Mutations at a nanobody interface with a TIGR02444 family protein

Target, a TIGR02444 family protein from Hyphomicrobiales: MQESSSFWNFSLRFYAAPGVADACLDLQDRFGVDVNILLYLLWQAQRGRRLAKTEVEQLIALSQDWQLHVVRPLRDARRFLKDPGPIWSSPEVASLRQRLKQEELIAEHLQQDAMEAAFSNPGEADDRVVAAKANCEAYAGILKVNFPDQQLATLSASLSRQP
Starting binder, a nanobody: QVQLVESGGGLVQPRGSLRLSCAASGFGFSSFDMSWYRQAPGKEREMVSTIEARTGKTNYSDSVKGRFTISRDNAKNTVYLHMNSLKPEDTAVYYCNAENEFSNPWGQGTQVTVSS

The two are predicted to dock like this:
């Protein structure tokens, strides 16, 4: 088990910032955004890196099978077990849900470790706020959607308050 | 990092009332779904109540519906469990749990004892 990575630590801190979790979940629910990819793009923007479209495509390709076959099934099971009906409401089932949450967290951390290892210094240097917008727009473009200005503003404002 | 501290437990008579508090520090409280669990001696830890961060939706186990109320105060980074009509069967250590995408911390628990 790795202690903490730079990207994972960013994710813990940034996701807890006001409005960020709501923005991330809204983008996930409405557009199918992988929050780990979104957070990576914001992490690189914090570091002043504006990624090329091809680099974002590589992150998606790296992540998609892991998301499809490991992360999403664990998340779906955990979410179902939150209110699974009377037959499945025993304390033992609640304990199962807690274990599934821990495995989901491990799977997300492993995805982030793979993404962090994928590039040493991606993209080009740019202003932190400019890079954040560009990186998110590159991802939205690949998904063939437009992210709402409100959510982008929330994420950008929260990024500006990072050290 | 993220810490949860429960308070408000104690000894109470049957049909009495008690309010538990769980104060959060070191994180963005508003991003967490908050839950209360309890564990009686020799039993598995069980869910008591949850309140969702995003929607404010609450859920209760059947054993506490109508008697317990969960609420949260984001300005104070605190979740509450208001317990009414207490029964000896409610005797347990009560634990606060927080959950978001990247974190799932537990408190250390507070003892509630309902004497018969």
């Amino acid at each position: 088990m790795q202690e903490s990575s730079s990207f994972w630590n960013f994710s813990l801190r940034f996701y807890a910032a006001p409005g960020v979790a709501d923005a991330c979940l809204d983008l996930q629910d409405r557009f199918g955004v992988d929050v780990n990819i979104l957070l990576y793009l914001l992490w690189q923007a914090q570091r002043g890196r504006r990624l090329a479209k091809t680099e974002v495509e590589q992150l998606i390709a790296l992540s998609q099978d892991w998301q499809l076959h490991v992360v999403r099934p664990l998340r779906d099971a955990r979410r179902f077990l939150k209110d699974p009906g009377p037959i499945w409401s025993s304390p033992e089932v609640a304990s199962l849900r807690q274990r599934l949450k821990q495995e989901e967290l491990i799977a997300e951390h492993l995805q982030q470790d793979a993404m962090e290892a994928a590039f040493s210094n991606p993209g080009e240097a740019d202003d932190r706020v400019v890079a954040a917008k560009a990186n998110c727009e590159a991802y939205a473009g690949i998904l063939k959607v437009n992210f709402p200005d409100q959510q982008l503003a929330t994420l950008s404002a929260s990024l500006s308050r990072q050290p | 990092q993220v810490q949860l501290v429960e308070s408000g437990g104690g000894l109470v008579q049957p049909r009495g009332s008690l309010r538990l508090s769980c104060a959060a520090s070191g994180f963005g409280f508003s991003s967490f779904d908050m839950s209360w669990y309890r564990q009686a001696p020799g039993k598995e830890r069980e869910m008591v109540s949850t309140i969702e961060a995003r929607t404010g939706k609450t859920n209760y186990s059947d054993s506490v519906k109508g008697r317990f109320t969960i609420s949260r105060d984001n300005a104070k980074n605190t979740v509450y469990l208001h317990m009414n009509s207490l029964k000896p069967e409610d005797t347990a250590v009560y634990y606060c749990n927080a959950e978001n995408e990247f974190s799932n911390p537990w408190g250390q628990g507070t003892q509630v004892t309902v004497s018969s």

Residues are numbered sequentially along each chain shown, so the nanobody numbers may differ from standard antibody schemes. The site is a helical surface of the target. One part is greasy and aromatic, with Trp8, Leu12, Tyr15, Val35 and Leu39. Around it lie basic residues (Arg75, Lys82, Arg97, Lys101) and acidic ones (Glu104, Glu108). The binder meets it mainly with CDR2 and CDR3, and CDR1 sits at the edge. Every structure and binding effect described here is computed, not measured.

1. Phe102 sits in the binder's CDR3. What happens if a small polar side chain replaces it, in the mutation Phe102Asn?
Result: Phe102Asn is predicted to bind much worse, so the starting design stays the running best. Phe102 lies against the target's Trp8, Tyr15, Val35 and Leu39. The model of the variant is too uncertain to show what Asn102 touches. A likely reason is that a polar amide replaces a large aromatic ring in a greasy pocket.

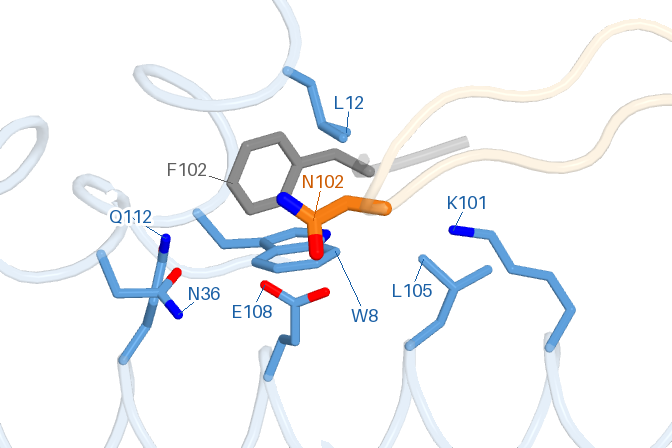
Phe102Asn, laid onto the earlier pose, with the old side chain gray, the new one orange and target residues such as Trp8, Leu12 and Asn36 blue. Throughout, dashed lines are the polar contacts of just the one model drawn; the text counts only contacts that most of the models share.

2. What if two charged positions change together, Asp33Gly in CDR1 and Arg54Lys in CDR2?
Result: the pair is predicted to diminish binding, and the running best is unchanged. Asp33 forms a salt bridge with target Lys82, and Gly33 has no steady contact. Arg54 lies on Leu25 and pairs with Asp29, whereas Lys54 only grazes Asp22. Lost charge pairing probably contributes, but the trial cannot divide the blame.

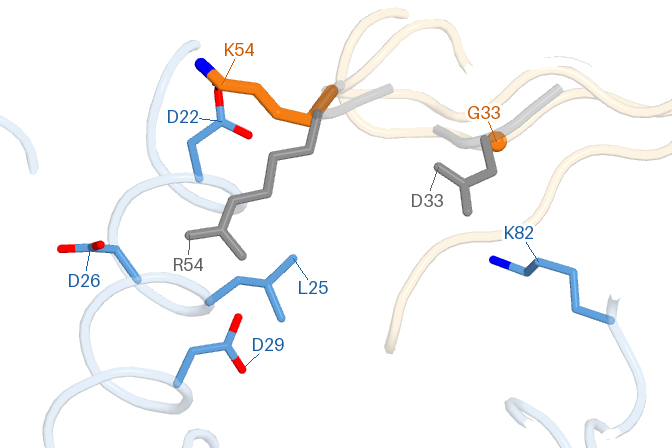
Asp33Gly and Arg54Lys, near target residues Asp22, Leu25, Asp29 and Lys82.

3. Does it matter if a CDR3 acid gives up its charge but keeps its size, as in Glu101Gln?
Result: there is a predicted gain, and Glu101Gln joins the running best. Glu101 pairs with target Arg75 but sits close to the like-charged Glu104 and Glu108. Gln101 gives up the salt bridge, touches Tyr15 and Val35, and hydrogen-bonds to Glu108. Relief from acid-acid repulsion is the likely reason.

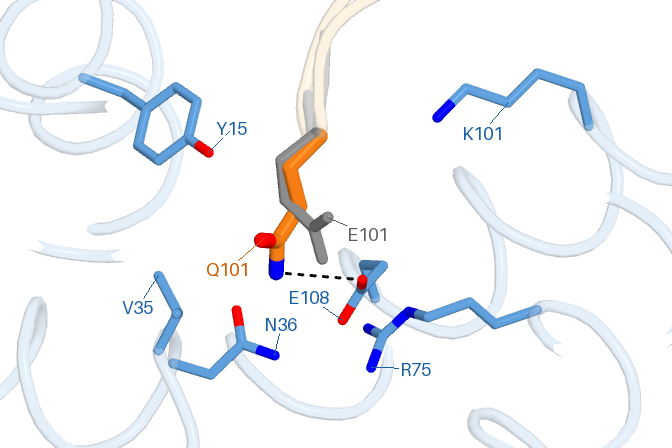
Glu101Gln, near target residues Tyr15, Val35, Arg75 and Glu108.

4. Can CDR1 take an added acid, Gly28Asp, while CDR2 takes Arg54Lys?
Result: this pair is predicted to bind worse and is not carried forward. Asp28 keeps the backbone hydrogen bond to target Ala16 and gains contacts with Pro18 and Gly19, but it lies near the like-charged Asp22. Lys54 keeps the salt bridge with Asp29 and loses Leu25. Either change could be responsible.

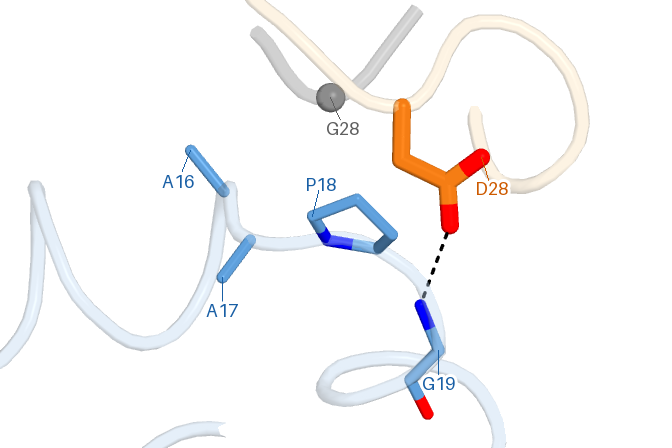
Gly28Asp, near target residues Ala16, Ala17, Pro18 and Gly19.

5. What does a rigid residue do in CDR3, if Gln101Pro is combined with Asn59Ser in CDR2?
Result: a large predicted loss follows, and the running best stands. Position 59 grazes Lys82 and Asp83 before and after. Pro101 keeps Tyr15 but loses Val35 and the hydrogen bond to Glu108, and neighboring Asn100 and Asn104 lose their contacts with Lys101. Proline's missing side-chain polarity and its stiffness may both matter, though the mutations were not separated.

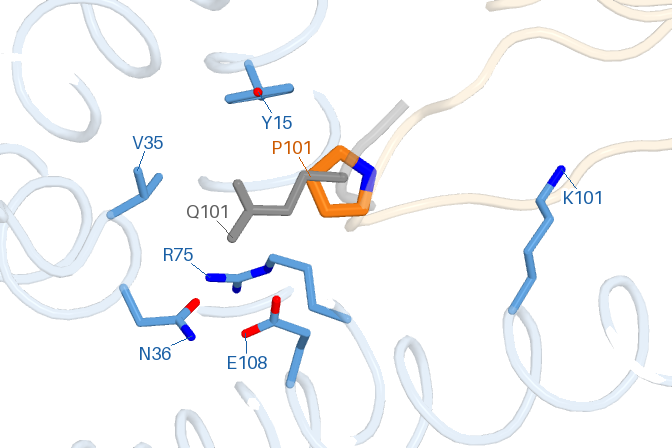
Gln101Pro, near target residues Tyr15, Val35, Lys101 and Glu108.

6. Phe27 is in CDR1, at the rim. Does swapping its ring for an acid, Phe27Glu, make a difference?
Result: predicted binding hardly moves, and Phe27 is kept. Both side chains only graze target Ala16, so there is little contact to win or lose.

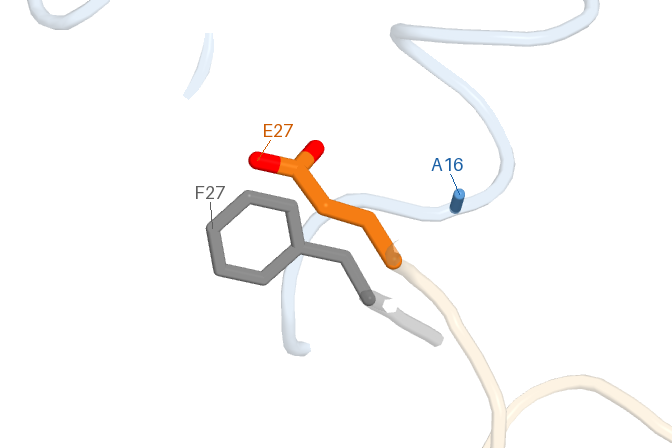
Phe27Glu, near target residue Ala16.

7. What if CDR2 gains an acid, Thr55Asp, while CDR3 trades an acid for a greasy side chain, Glu99Ile?
Result: the pair is predicted to bind better, and both mutations enter the running best. Thr55 has no steady contact, while Asp55 forms a salt bridge with target Lys82. Glu99 pairs with Arg78 and Arg97; Ile99 instead lies against Lys101, Gln102 and Leu105. The pose also shifts, and Asp33 now pairs with Lys101 rather than Lys82. A new charge pair and a greasy contact are plausible reasons, but their shares are unknown.

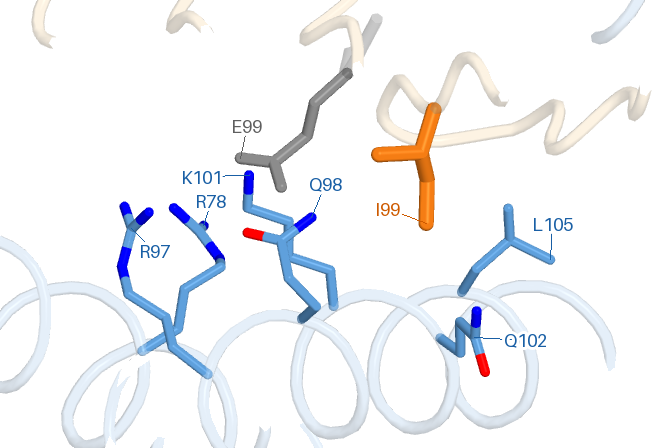
Glu99Ile, near target residues Arg78, Arg97, Lys101, Gln102 and Leu105.

8. Is one greasy side chain as good as another? Try Ile99Leu in CDR3, with Thr50Asn in CDR2.
Result: the combination is predicted to bind much worse and is dropped. Leu99 still meets Lys101 and Gln102 but loses Leu105. Asn50 barely reaches Gln98, which Thr50 had touched, and Glu52 loses its salt bridge with Lys101. The looser fit may explain the loss, without showing which mutation causes it.

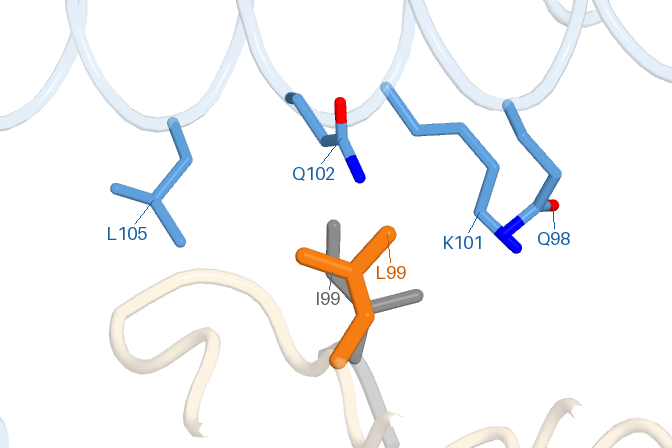
Ile99Leu, near target residues Gln98, Lys101, Gln102 and Leu105.

9. Can the CDR2 acid be lengthened, Asp55Glu, while CDR3 gains a positive charge, Asn100Lys?
Result: a large loss is predicted, and the running best holds. Asp55 pairs with target Lys82 and Asn100 rests on Tyr15. The variant has no dependable pose, so its contacts cannot be read, and neither mutation can be singled out.

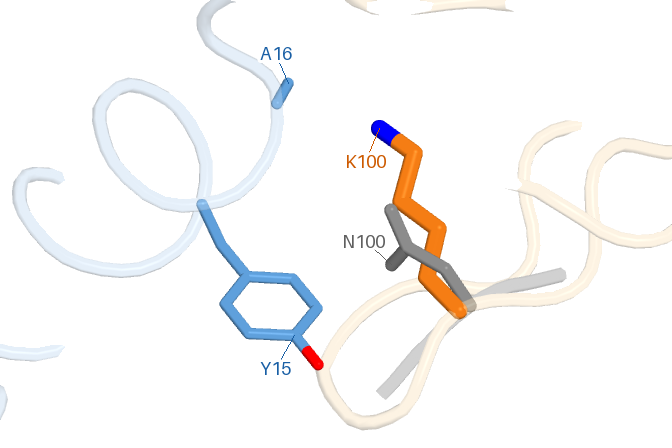
Asn100Lys, near target residues Tyr15 and Ala16.

10. What happens when two CDR3 neighbors change at once, Gln101Arg adding a positive charge and Phe102Tyr adding a hydroxyl?
Result: this pair is predicted to boost binding, and it becomes part of the running best. Gln101 had hydrogen-bonded to Glu108. Arg101 forms a salt bridge with it and hydrogen-bonds to Tyr15 and Gln28, despite lying near the like-charged Arg75. Tyr102 keeps all of Phe102's greasy contacts and adds a hydrogen bond to Asn36. Added polar pairing without loss of the ring is a likely reason, though the two were tried only together.

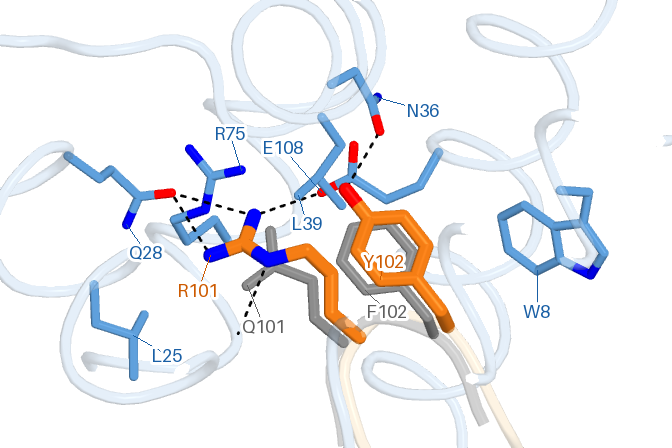
Gln101Arg and Phe102Tyr, near target residues Trp8, Gln28, Asn36, Arg75 and Glu108.

11. Are the binder's acids replaceable by uncharged side chains, Asp33Tyr in CDR1 and Glu52Asn in CDR2?
Result: predicted binding falls sharply, and both acids remain. Asp33 pairs with target Lys101, and Glu52 with Arg97 and Lys101. The variant's pose is unreliable, but losing two negative charges beside a basic patch is a reasonable explanation.

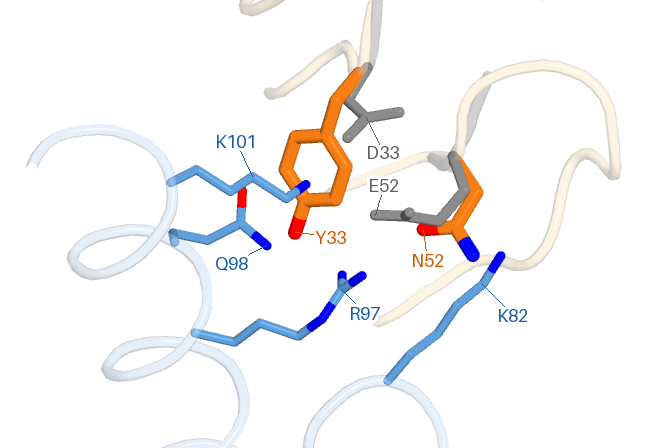
Asp33Tyr and Glu52Asn, laid onto the earlier pose, near target residues Lys82, Arg97, Gln98 and Lys101.

12. What if position 99 in CDR3 goes back to an acid, Ile99Glu, with nothing else altered?
Result: it is predicted to bind worse, so Ile99 stays. Glu99 regains salt bridges with target Arg78 and Arg97 but gives up Gln102 and Leu105. The pose shifts again, and Asp33 swaps Lys101 for Lys82. Here the greasy contact seems worth more than the extra charge pairs.

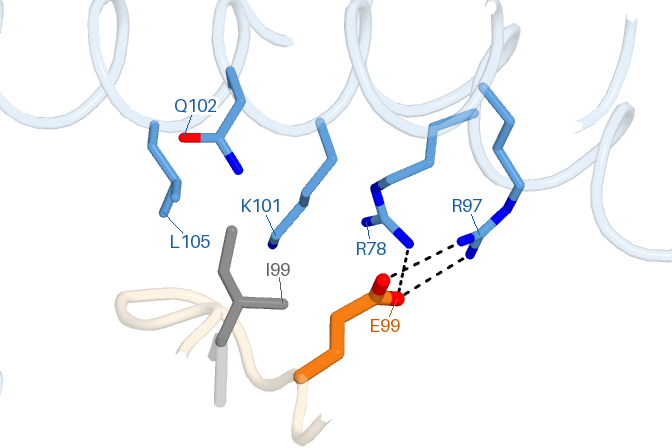
Ile99Glu, near target residues Arg78, Arg97, Lys101, Gln102 and Leu105.

13. Would a larger ring at the CDR1 rim, Phe27Trp, find more to hold?
Result: no real change is predicted, and Phe27 remains. Phe27 touches target Arg13 and Ala16, while Trp27 leans on Ala17 and Pro18 instead. One set of modest edge contacts appears to replace another.

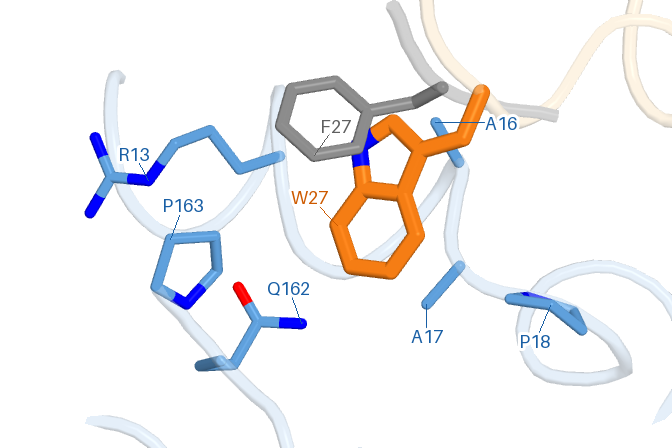
Phe27Trp, near target residues Arg13, Ala16, Ala17 and Pro18.

14. Does the CDR3 pocket welcome a still bigger aromatic, Tyr102Trp?
Result: it is predicted to bind much worse, and Tyr102 is retained. Trp102 keeps the greasy contacts and even adds Leu12, but loses the side-chain hydrogen bond to Asn36. Elsewhere, Arg54 loses Leu25 and Asn100 loses Tyr15. The extra bulk may disturb its surroundings, yet the contacts alone do not fully explain so large a drop.

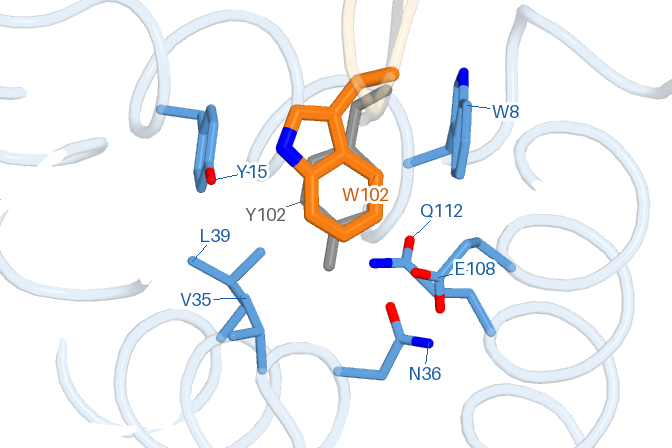
Tyr102Trp, near target residues Trp8, Tyr15, Asn36 and Leu39.

15. What if proline takes that same CDR3 position, Tyr102Pro, alongside Phe27Tyr in CDR1?
Result: a severe loss is predicted, and the running best is unchanged. The variant gives no trustworthy pose. Proline has neither the ring that fills the pocket nor the hydroxyl that meets Asn36, which probably matters, though the paired mutation leaves some doubt.

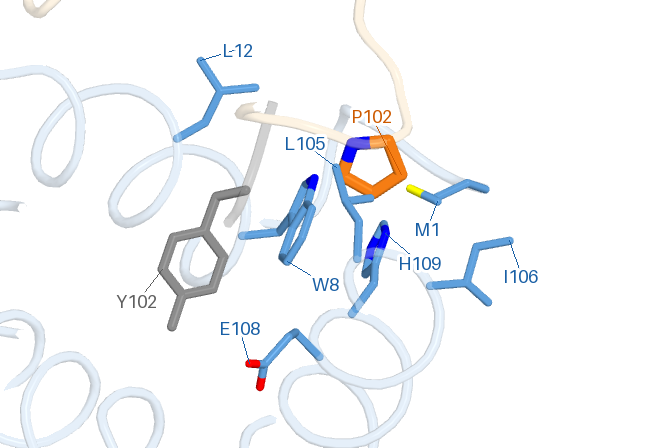
Tyr102Pro, laid onto the earlier pose, near target residues Trp8, Leu12, Leu105 and Glu108.

The overall best is the design from trial 10, which carries Thr55Asp, Glu99Ile, Glu101Arg and Phe102Tyr relative to the start and is predicted to bind far better than it.

Final binder: QVQLVESGGGLVQPRGSLRLSCAASGFGFSSFDMSWYRQAPGKEREMVSTIEARDGKTNYSDSVKGRFTISRDNAKNTVYLHMNSLKPEDTAVYYCNAINRYSNPWGQGTQVTVSS

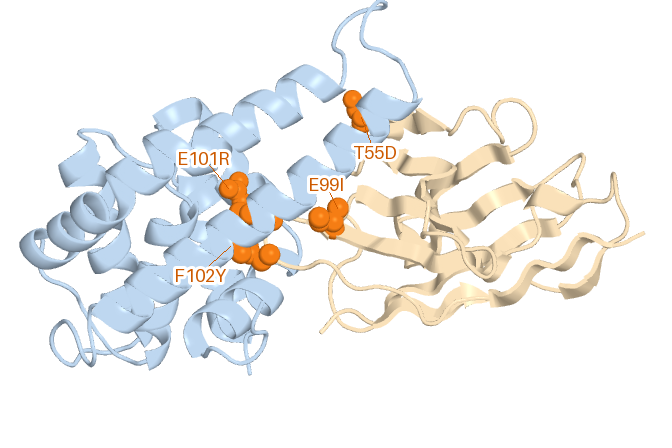
The whole final complex, with the target pale blue, the binder pale orange and the side chains that differ from the start as orange spheres.

What this target wants from a binder, as far as the predictions show, is a CDR3 anchor with charged partners around it. Position 102 needs a ring of the right size: Asn and Trp each fail there alone, and Tyr succeeds in company with Arg101. Position 101, facing Glu108, favors a neutral or positive side chain over an acid, and proline fared badly there in a pair. Position 99 favors Ile over Glu, while Leu lost only alongside another mutation. Acids at 33, 52 and 55 suit the target's Lys82, Arg97 and Lys101, although each was tested only in combination. Arg54 looks worth keeping on similarly shared evidence. Position 27 tolerates Glu or Trp, so it offers little leverage. The predictions advise against small polar or oversized side chains at 102, and against an acid at 99 or 101.